Q: The target is the nucleotide exchange factor GrpE from Pseudomonas syringae: MMLRERAEIENQRKRLQRDLEQARKFANERVLGDLLAVADALGRGLAVANADAASLRAGMELTLKELERVMQAHGLSAIEPVGQPFDAERHQAMSLVDAPGQAPNTVVAVLQKGYLLNERLLRPALVTVARAAGA

The starting design is a 70-residue minibinder: SNDDFIKKILPLLKRIAPFVDSWIKALKAALAKVESSGSDSEESEKIKKLIDIMKEIQGLLKKIMKRLEQ

Co-folded model of the target and the binder:
């Protein structure tokens, strides 16, 4: 009786410790998620073909790099799986494409980066995937 | 920690915001010049798209900074 109650208390303490550690790991999740929108908008700006404003593009590139550096220091990591096999746990296929020379089910392009916060998926990478041969 | 993150990210966002404002002003001036010269509409559409994107970034920065300063 007494030994069983001590074991249950110790298990509860260990669970509470794990819960506190998880809360600290993810305390910044909402702000980091909001920053993804800023990073995406900068990326869209850089993708606009123009004859230029080389200083504008350089400023945007530096700004995005600094933002990514801070996000990474606080637990974000990007998912950019070009050339890797499709992974339904971390990728979302938007279309199948003909990609001669690529194995079936290989990620061909990344339309939007995915992100992990530490080990938890915040959002999947949006990708195109190589079509299976003989379809 | 959360406090350490805010001490790093808030000054960065405050540095970015005036650059975005300057970029919008420069793009608007470039658009006005392109449109007054009767140039090809393809160039003016690219500039308009960049202006829209910069305004989106500006709005996001204001919202995030307001939340962090509370």
């Amino acid at each position: 009786m007494m030994l069983r109650e001590r074991a249950e208390i110790e298990n509860q303490r260990k669970r509470l410790q794990r819960d506190l550690e998880q809360a600290r790991k993810f305390a910044n999740e909402r702000v980091l998620g909001d920053l993804l929108a800023v990073a995406d908008a900068l990326g869209r700006g850089l993708a606009v073909a123009n004859a230029d404003a080389a200083s504008l593009r350089a400023g945007m590139e530096l700004t995005l790099k600094e933002l990514e550096r801070v996000m990474q220091a606080h637990g974000l990591s990007a998912i950019e799986p070009v050339g890797q096999p499709f992974d339904a746990e971390r990728h979302q296929a938007m279309s199948l494409v003909d990609a001669p020379g690529q194995a079936p089910n290989t990620v061909v392009a990344v339309l939007q980066k995915g992100y992990l916060l530490n080990e938890r998926l915040l959002r999947p990478a949006l990708v195109t995937v190589a079509r299976a041969a003989g379809a | 920690s959360n406090d350490d993150f805010i001490k790093k990210i808030l000054p960065l966002l405050k540095r970015i915001a005036p650059f975005v404002d300057s970029w919008i002003k420069a793009l608007k001036a470039a658009l006005a010049k392109v449109e007054s010269s009767g140039s090809d509409s393809e160039e003016s559409e690219k500039i308009k798209k960049l202006i829209d994107i910069m305004k989106e970034i500006q709005g996001l920065l204001k919202k995030i900074m307001k939340r962090l300063e509370q």

Where do they meet?

A: Two binder helices cover a largely hydrophobic, helical surface that includes target Leu35, Val38, Leu42, Met60 and Val70, along with charged Asp34, Arg44 and Glu66. All the complexes here are computed models, so every outcome is a prediction rather than a measurement.

Q: Binder Ile57 rests against target Ala41 and Leu42. Where does changing isoleucine 57 to glutamine land relative to the start?

A: Far below it in predicted binding, with no reliable bound arrangement. A polar amide probably suits this hydrophobic patch poorly. The start remains the working design, which only an improvement replaces.

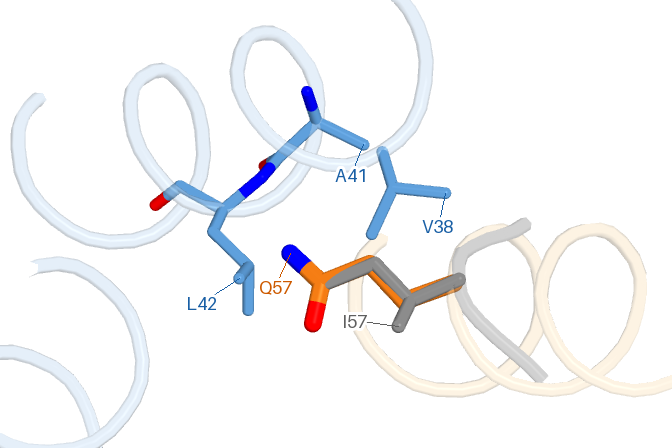
Isoleucine 57 (gray) to glutamine (orange), with target Val38, Ala41 and Leu42 (blue). Each close-up shows one of several predicted models, with close polar atoms joined by dashes; the discussion ignores those that don't recur across predictions.

Q: Binder Lys8 grazes target His74, and binder Leu61 meets target Val38. True or false: lysine 8 to tyrosine with leucine 61 to lysine strengthens binding.

A: False; predicted binding is far weaker, and the binder's placement is uncertain. Burying a charge at 61 is a plausible cause, though neither change is isolated.

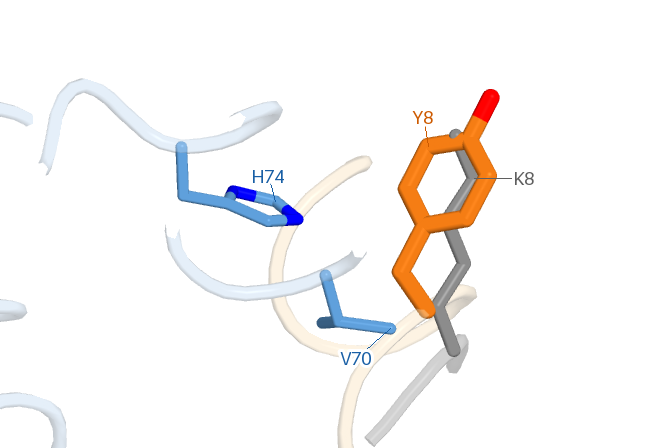
Lysine 8 to tyrosine, near target Val70 and His74.

Q: Binder Leu50 contacts target Gly45 and Val48, while binder Glu56 forms a salt bridge with target Arg44. Briefly: leucine 50 to isoleucine plus glutamate 56 to phenylalanine, and binding?

A: Greatly impaired in the prediction, with no convincing complex. Losing the charge pair or branching the side chain nearer the backbone at 50 could be responsible.

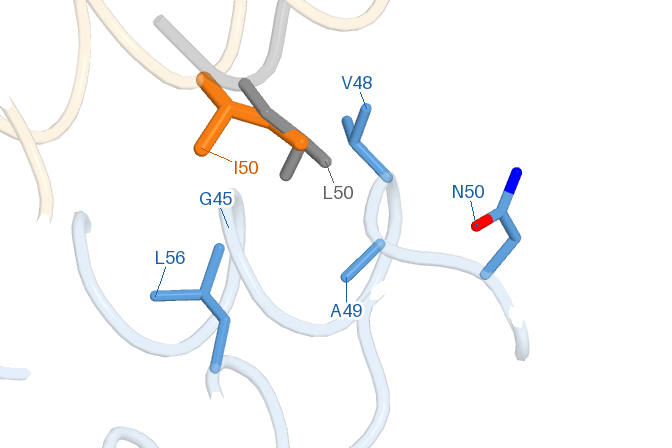
Leucine 50 to isoleucine, near target Gly45, Val48 and Leu56.

Q: Binder Met54 touches target Met60. Where does methionine 54 to alanine land, paired with glutamate 56 to methionine at that salt bridge?

A: Far below the working design, as modelled. No dependable arrangement emerges, perhaps because both packing and charge pairing are removed.

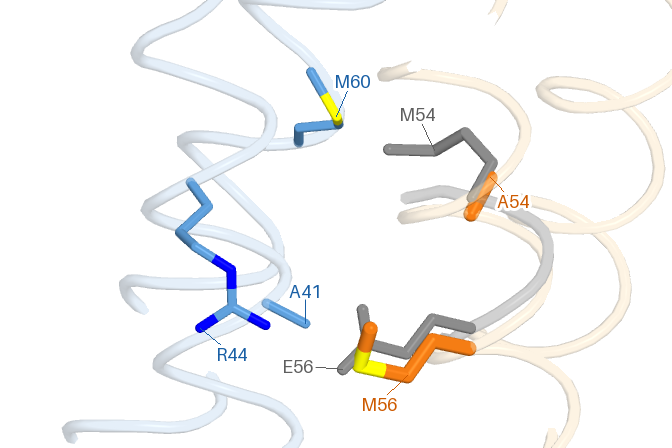
Methionine 54 to alanine and glutamate 56 to methionine, near target Ala41, Arg44 and Met60.

Q: In the first helix, binder Ile9 touches target Leu35 and Val70. True or false: isoleucine 9 to valine strengthens binding.

A: True, predicted binding improves, and the change is kept. Valine retains only the target Leu35 contact, so being smaller may let the helix settle more comfortably.

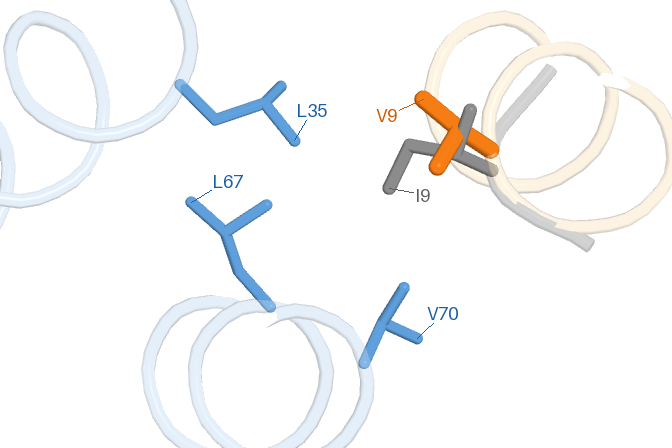
Isoleucine 9 to valine, near target Leu35, Leu67 and Val70.

Q: Binder Trp23 covers target Leu56, Gly59 and Met60; binder Leu68 meets target Val31. What does tryptophan 23 to phenylalanine with leucine 68 to phenylalanine do?

A: It severely impairs predicted binding, leaving no trustworthy placement. The smaller ring may underfill the space over the target glycine, or the new ring at 68 may crowd its neighbours.

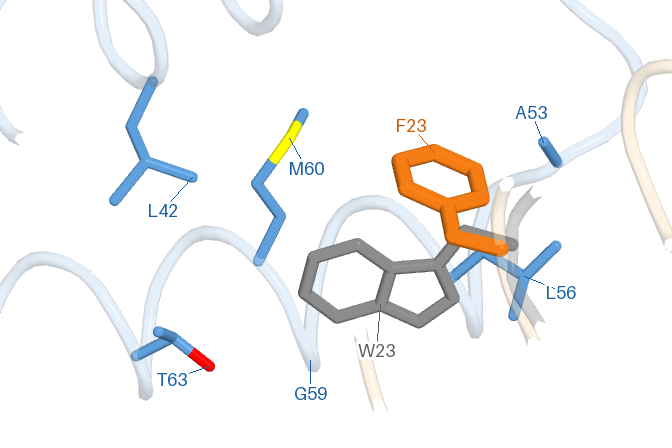
Tryptophan 23 to phenylalanine, near target Leu56, Gly59 and Met60.

Q: Binder Ile16 lies against target Thr63. Where does the isoleucine 16 to methionine variant land?

A: Below the working design in the prediction. That contact persists, but binder Arg15 loses its salt bridge to target Glu66, and binder Leu61 leaves target Val38. The longer side chain may shift the binder in this background.

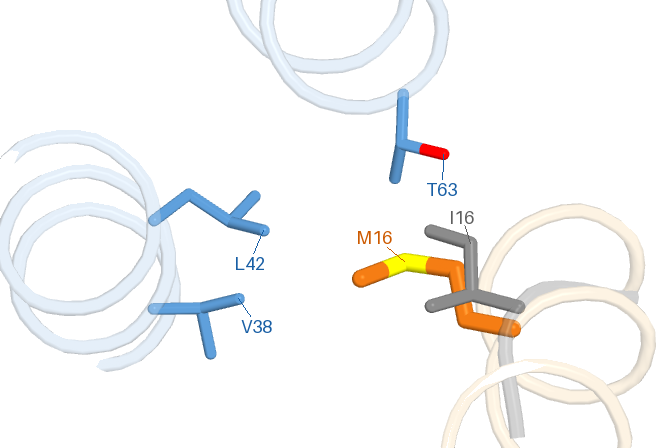
Isoleucine 16 to methionine, near target Val38, Leu42 and Thr63.

Q: Binder Leu12 contacts target Glu66, Leu67 and Val70. True or false: leucine 12 to isoleucine, with isoleucine 16 to alanine beside target Thr63, strengthens binding.

A: False; computed binding is essentially unchanged. Binder Ile12 loses target Val70, and the alanine hardly reaches target Thr63. Binder Phe5 and Lys8 pick up that valine, possibly compensating.

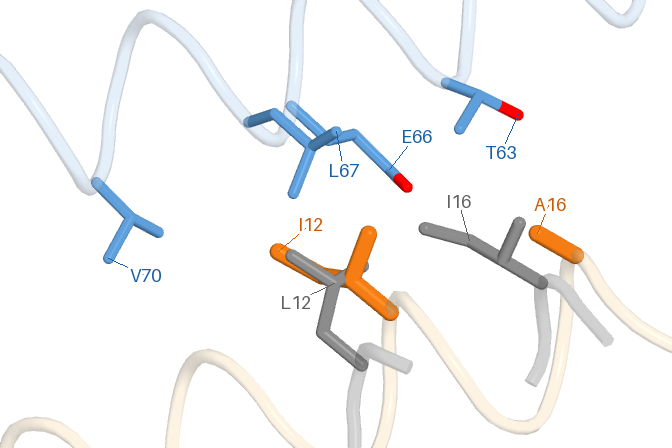
Leucine 12 to isoleucine and isoleucine 16 to alanine, near target Thr63, Glu66, Leu67 and Val70.

Q: Briefly, what about lysine 8 to asparagine, where the lysine skims target His74?

A: No appreciable predicted effect. Asparagine hydrogen bonds to the histidine, perhaps merely replacing bonds to water.

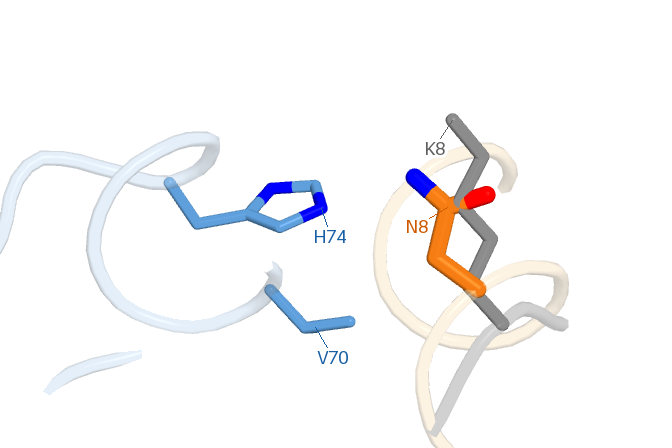
Lysine 8 to asparagine, near target Val70 and His74.

Q: Binder Lys49 leans on target Val48. Where does lysine 49 to glutamate land, together with lysine 8 to glutamate beside target His74?

A: Above the working design in predicted binding, so both are kept. Binder Glu49 holds the same contact, while binder Glu8 forms a salt bridge with target Arg69, touches target Val70 and hydrogen bonds to target His74. Better charge matching may explain the gain, though either change could contribute.

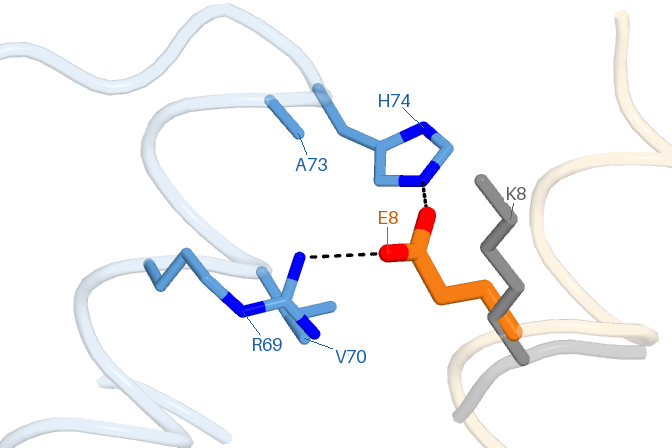
Lysine 8 to glutamate, near target Arg69, Val70 and His74.

Q: Binder Leu13 meets target Leu35, and binder Glu8 has those new contacts. True or false: glutamate 8 to serine with leucine 13 to tyrosine strengthens binding.

A: False; modelled binding stays about level. Serine keeps only target His74, tyrosine finds no lasting partner, and binder Leu61 loses target Val38. New contacts from binder Lys63 to target Asp34 and binder Arg67 to target Val31 may offset this.

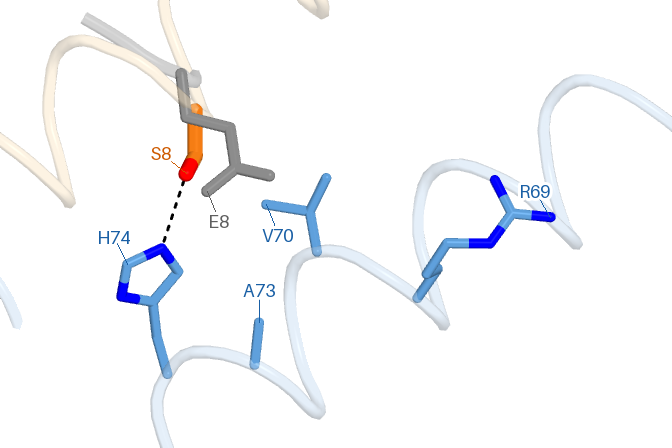
Glutamate 8 to serine, near target Arg69, Val70 and His74.

Q: Binder Lys46 touches target Val48. Briefly: lysine 46 to arginine and binding?

A: No real effect is predicted. Arginine also reaches target Asn50, and binder Leu50 gains target Ala49, but these peripheral contacts seem to add little.

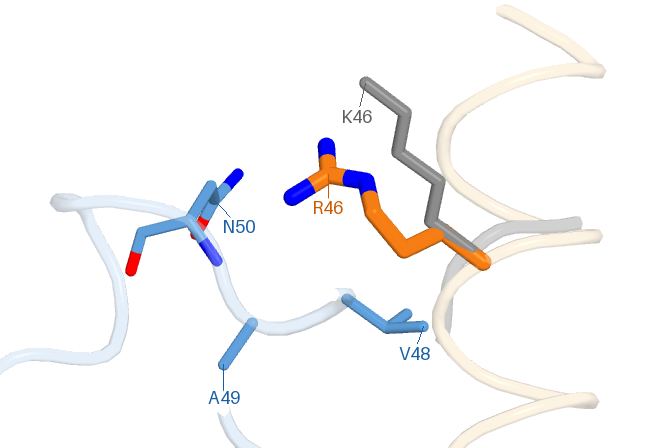
Lysine 46 to arginine, near target Val48, Ala49 and Asn50.

Q: Binder Pro11 has no stable target contact, while binder Ile16 still meets target Thr63. Where does proline 11 to serine with isoleucine 16 to methionine land?

A: Above the working design, by prediction, and both carry forward. Methionine keeps target Thr63, which binder Trp23 now also touches. Binder Val9 gains target Val31, while binder Leu13 and Ile64 lose target Leu35. Methionine alone hurts in the earlier background, so removing a helix-distorting proline may help accommodate it, although the added glutamates could matter too.

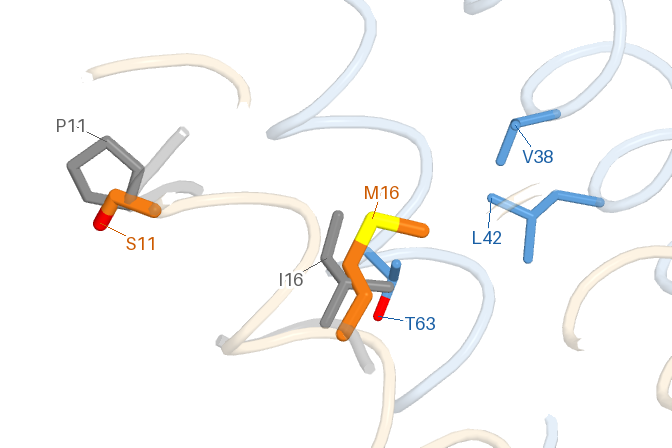
Proline 11 to serine and isoleucine 16 to methionine, with target Val38, Leu42 and Thr63.

Q: In this new background, binder Lys46 still touches target Val48. True or false: lysine 46 to arginine strengthens binding.

A: False; predicted binding barely moves, probably because both charge and contact are preserved.

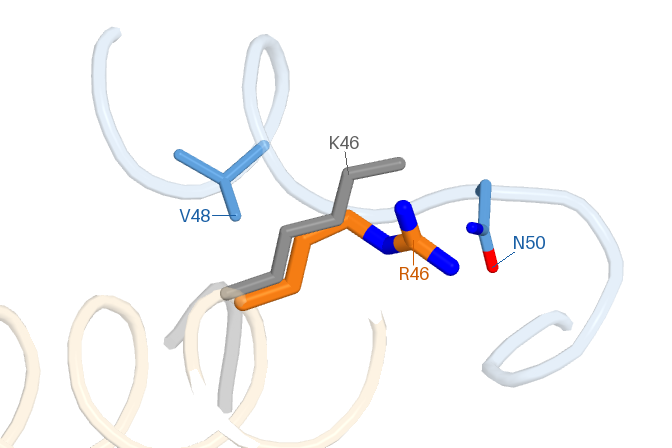
Lysine 46 to arginine, near target Val48 and Asn50.

Q: Binder Glu43 brushes target Ala51. What does glutamate 43 to lysine do alongside lysine 46 to arginine?

A: Essentially nothing to computed binding. The lysine grazes target Asp52, arginine keeps target Val48, and binder Leu50 gains target Ala49. The opposite charges probably meet too loosely to help.

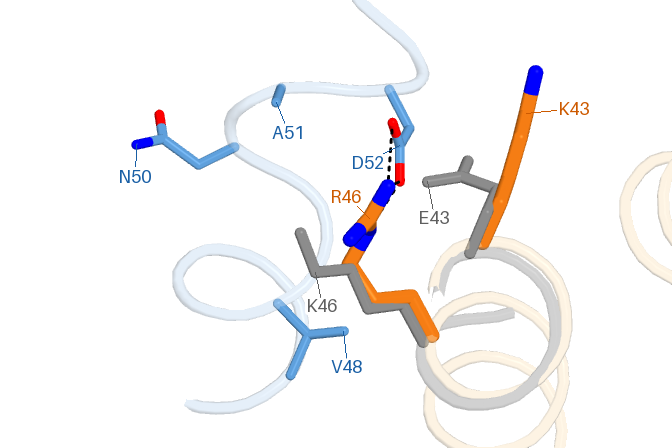
Glutamate 43 to lysine and lysine 46 to arginine, near target Val48, Ala51 and Asp52.

Q: Binder Ala26 lacks a steady partner, and binder Ile57 sits on target Ala41 and Leu42. Where does alanine 26 to glycine with isoleucine 57 to valine land?

A: On par, as modelled. Glycine makes no lasting contact, valine keeps both partners, and binder Leu50 gains target Ala49. Unlike glutamine, valine preserves the hydrophobic character this patch seems to need.

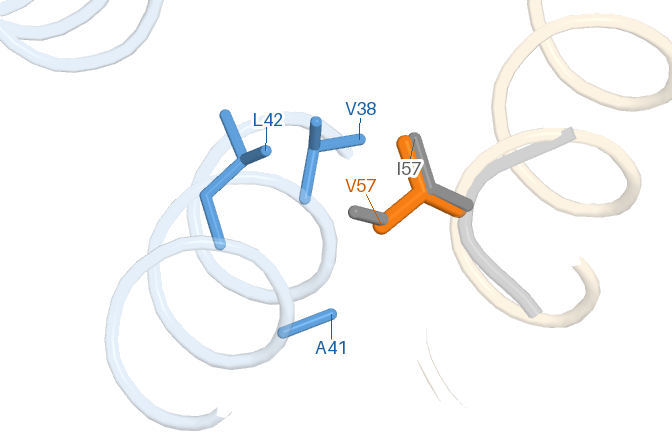
Isoleucine 57 to valine, near target Val38, Ala41 and Leu42.

Q: Binder Phe19 and Val34 make no persistent target contacts. True or false: phenylalanine 19 to asparagine with valine 34 to alanine strengthens binding.

A: False; expected binding is much the same, presumably because neither replacement engages the target either.

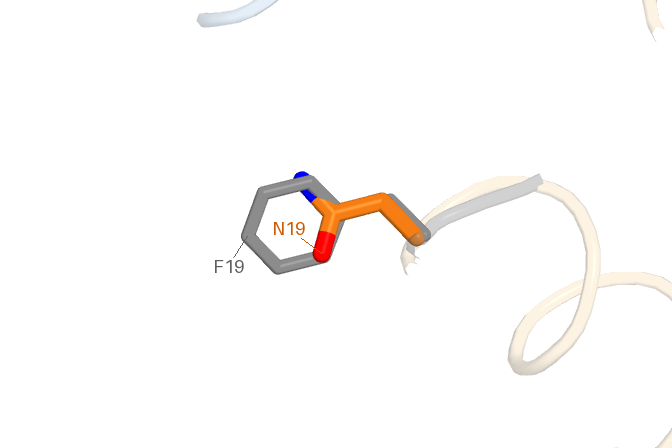
Phenylalanine 19 to asparagine, with no target residue close enough to draw.

Q: Binder Arg67 pairs with target Asp34 but lies near positive target Arg30. Briefly, what about arginine 67 to asparagine, plus glutamate 43 to phenylalanine beside target Ala51?

A: No clear predicted effect. Neither new residue holds a target contact. Losing an attraction and a repulsion together may roughly cancel.

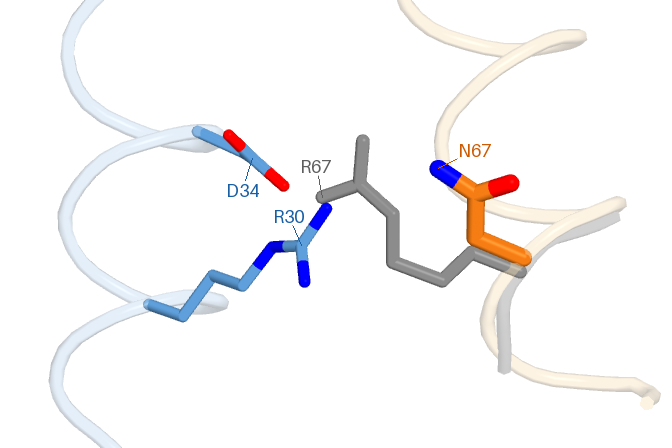
Arginine 67 to asparagine, near target Arg30 and Asp34.

Q: Which design is best overall?

A: The one carrying binder Glu8, Val9, Ser11, Met16 and Glu49: SNDDFIKEVLSLLKRMAPFVDSWIKALKAALAKVESSGSDSEESEKIKELIDIMKEIQGLLKKIMKRLEQ

Its predicted binding is far better than the start's, and its interface is confidently modelled.

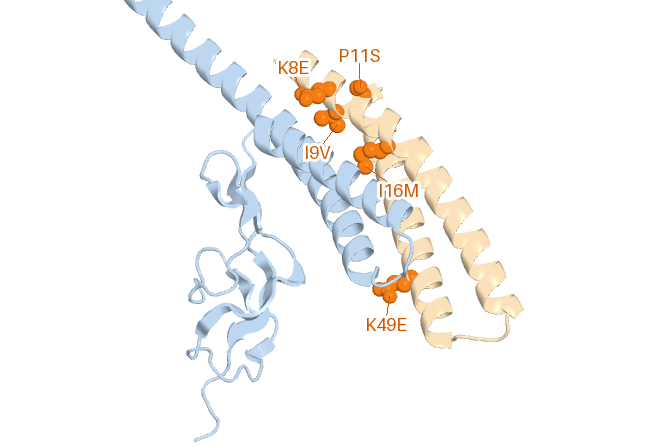
The final complex, with the target pale blue, the binder pale orange and changed side chains as orange spheres.

Q: What does this target want from a binder?

A: The predictions favor a hydrophobic face built from binder Phe5, Val9, Leu12, Met16, Trp23 and Leu27 on one helix, and Leu50, Ile53, Met54, Ile57, Leu60, Leu61 and Leu68 on the other. Around it, binder Arg15 and Glu56 pair with target Glu66 and Arg44. Binder Glu8 hydrogen bonds to target His74, though its salt bridge is absent from the final model.

On the binder, they prefer valine to isoleucine at 9, accept either at 57, and favor glutamates at 8 and 49 as a pair. Methionine at 16 comes out ahead only in the variant with serine at 11. Variants changing 19, 26, 34, 43 or 46 offer little. The predictions argue against polar glutamine at 57 and, less certainly because the changes come paired, against a charge at 61, a smaller ring at 23 or losing the glutamate at 56.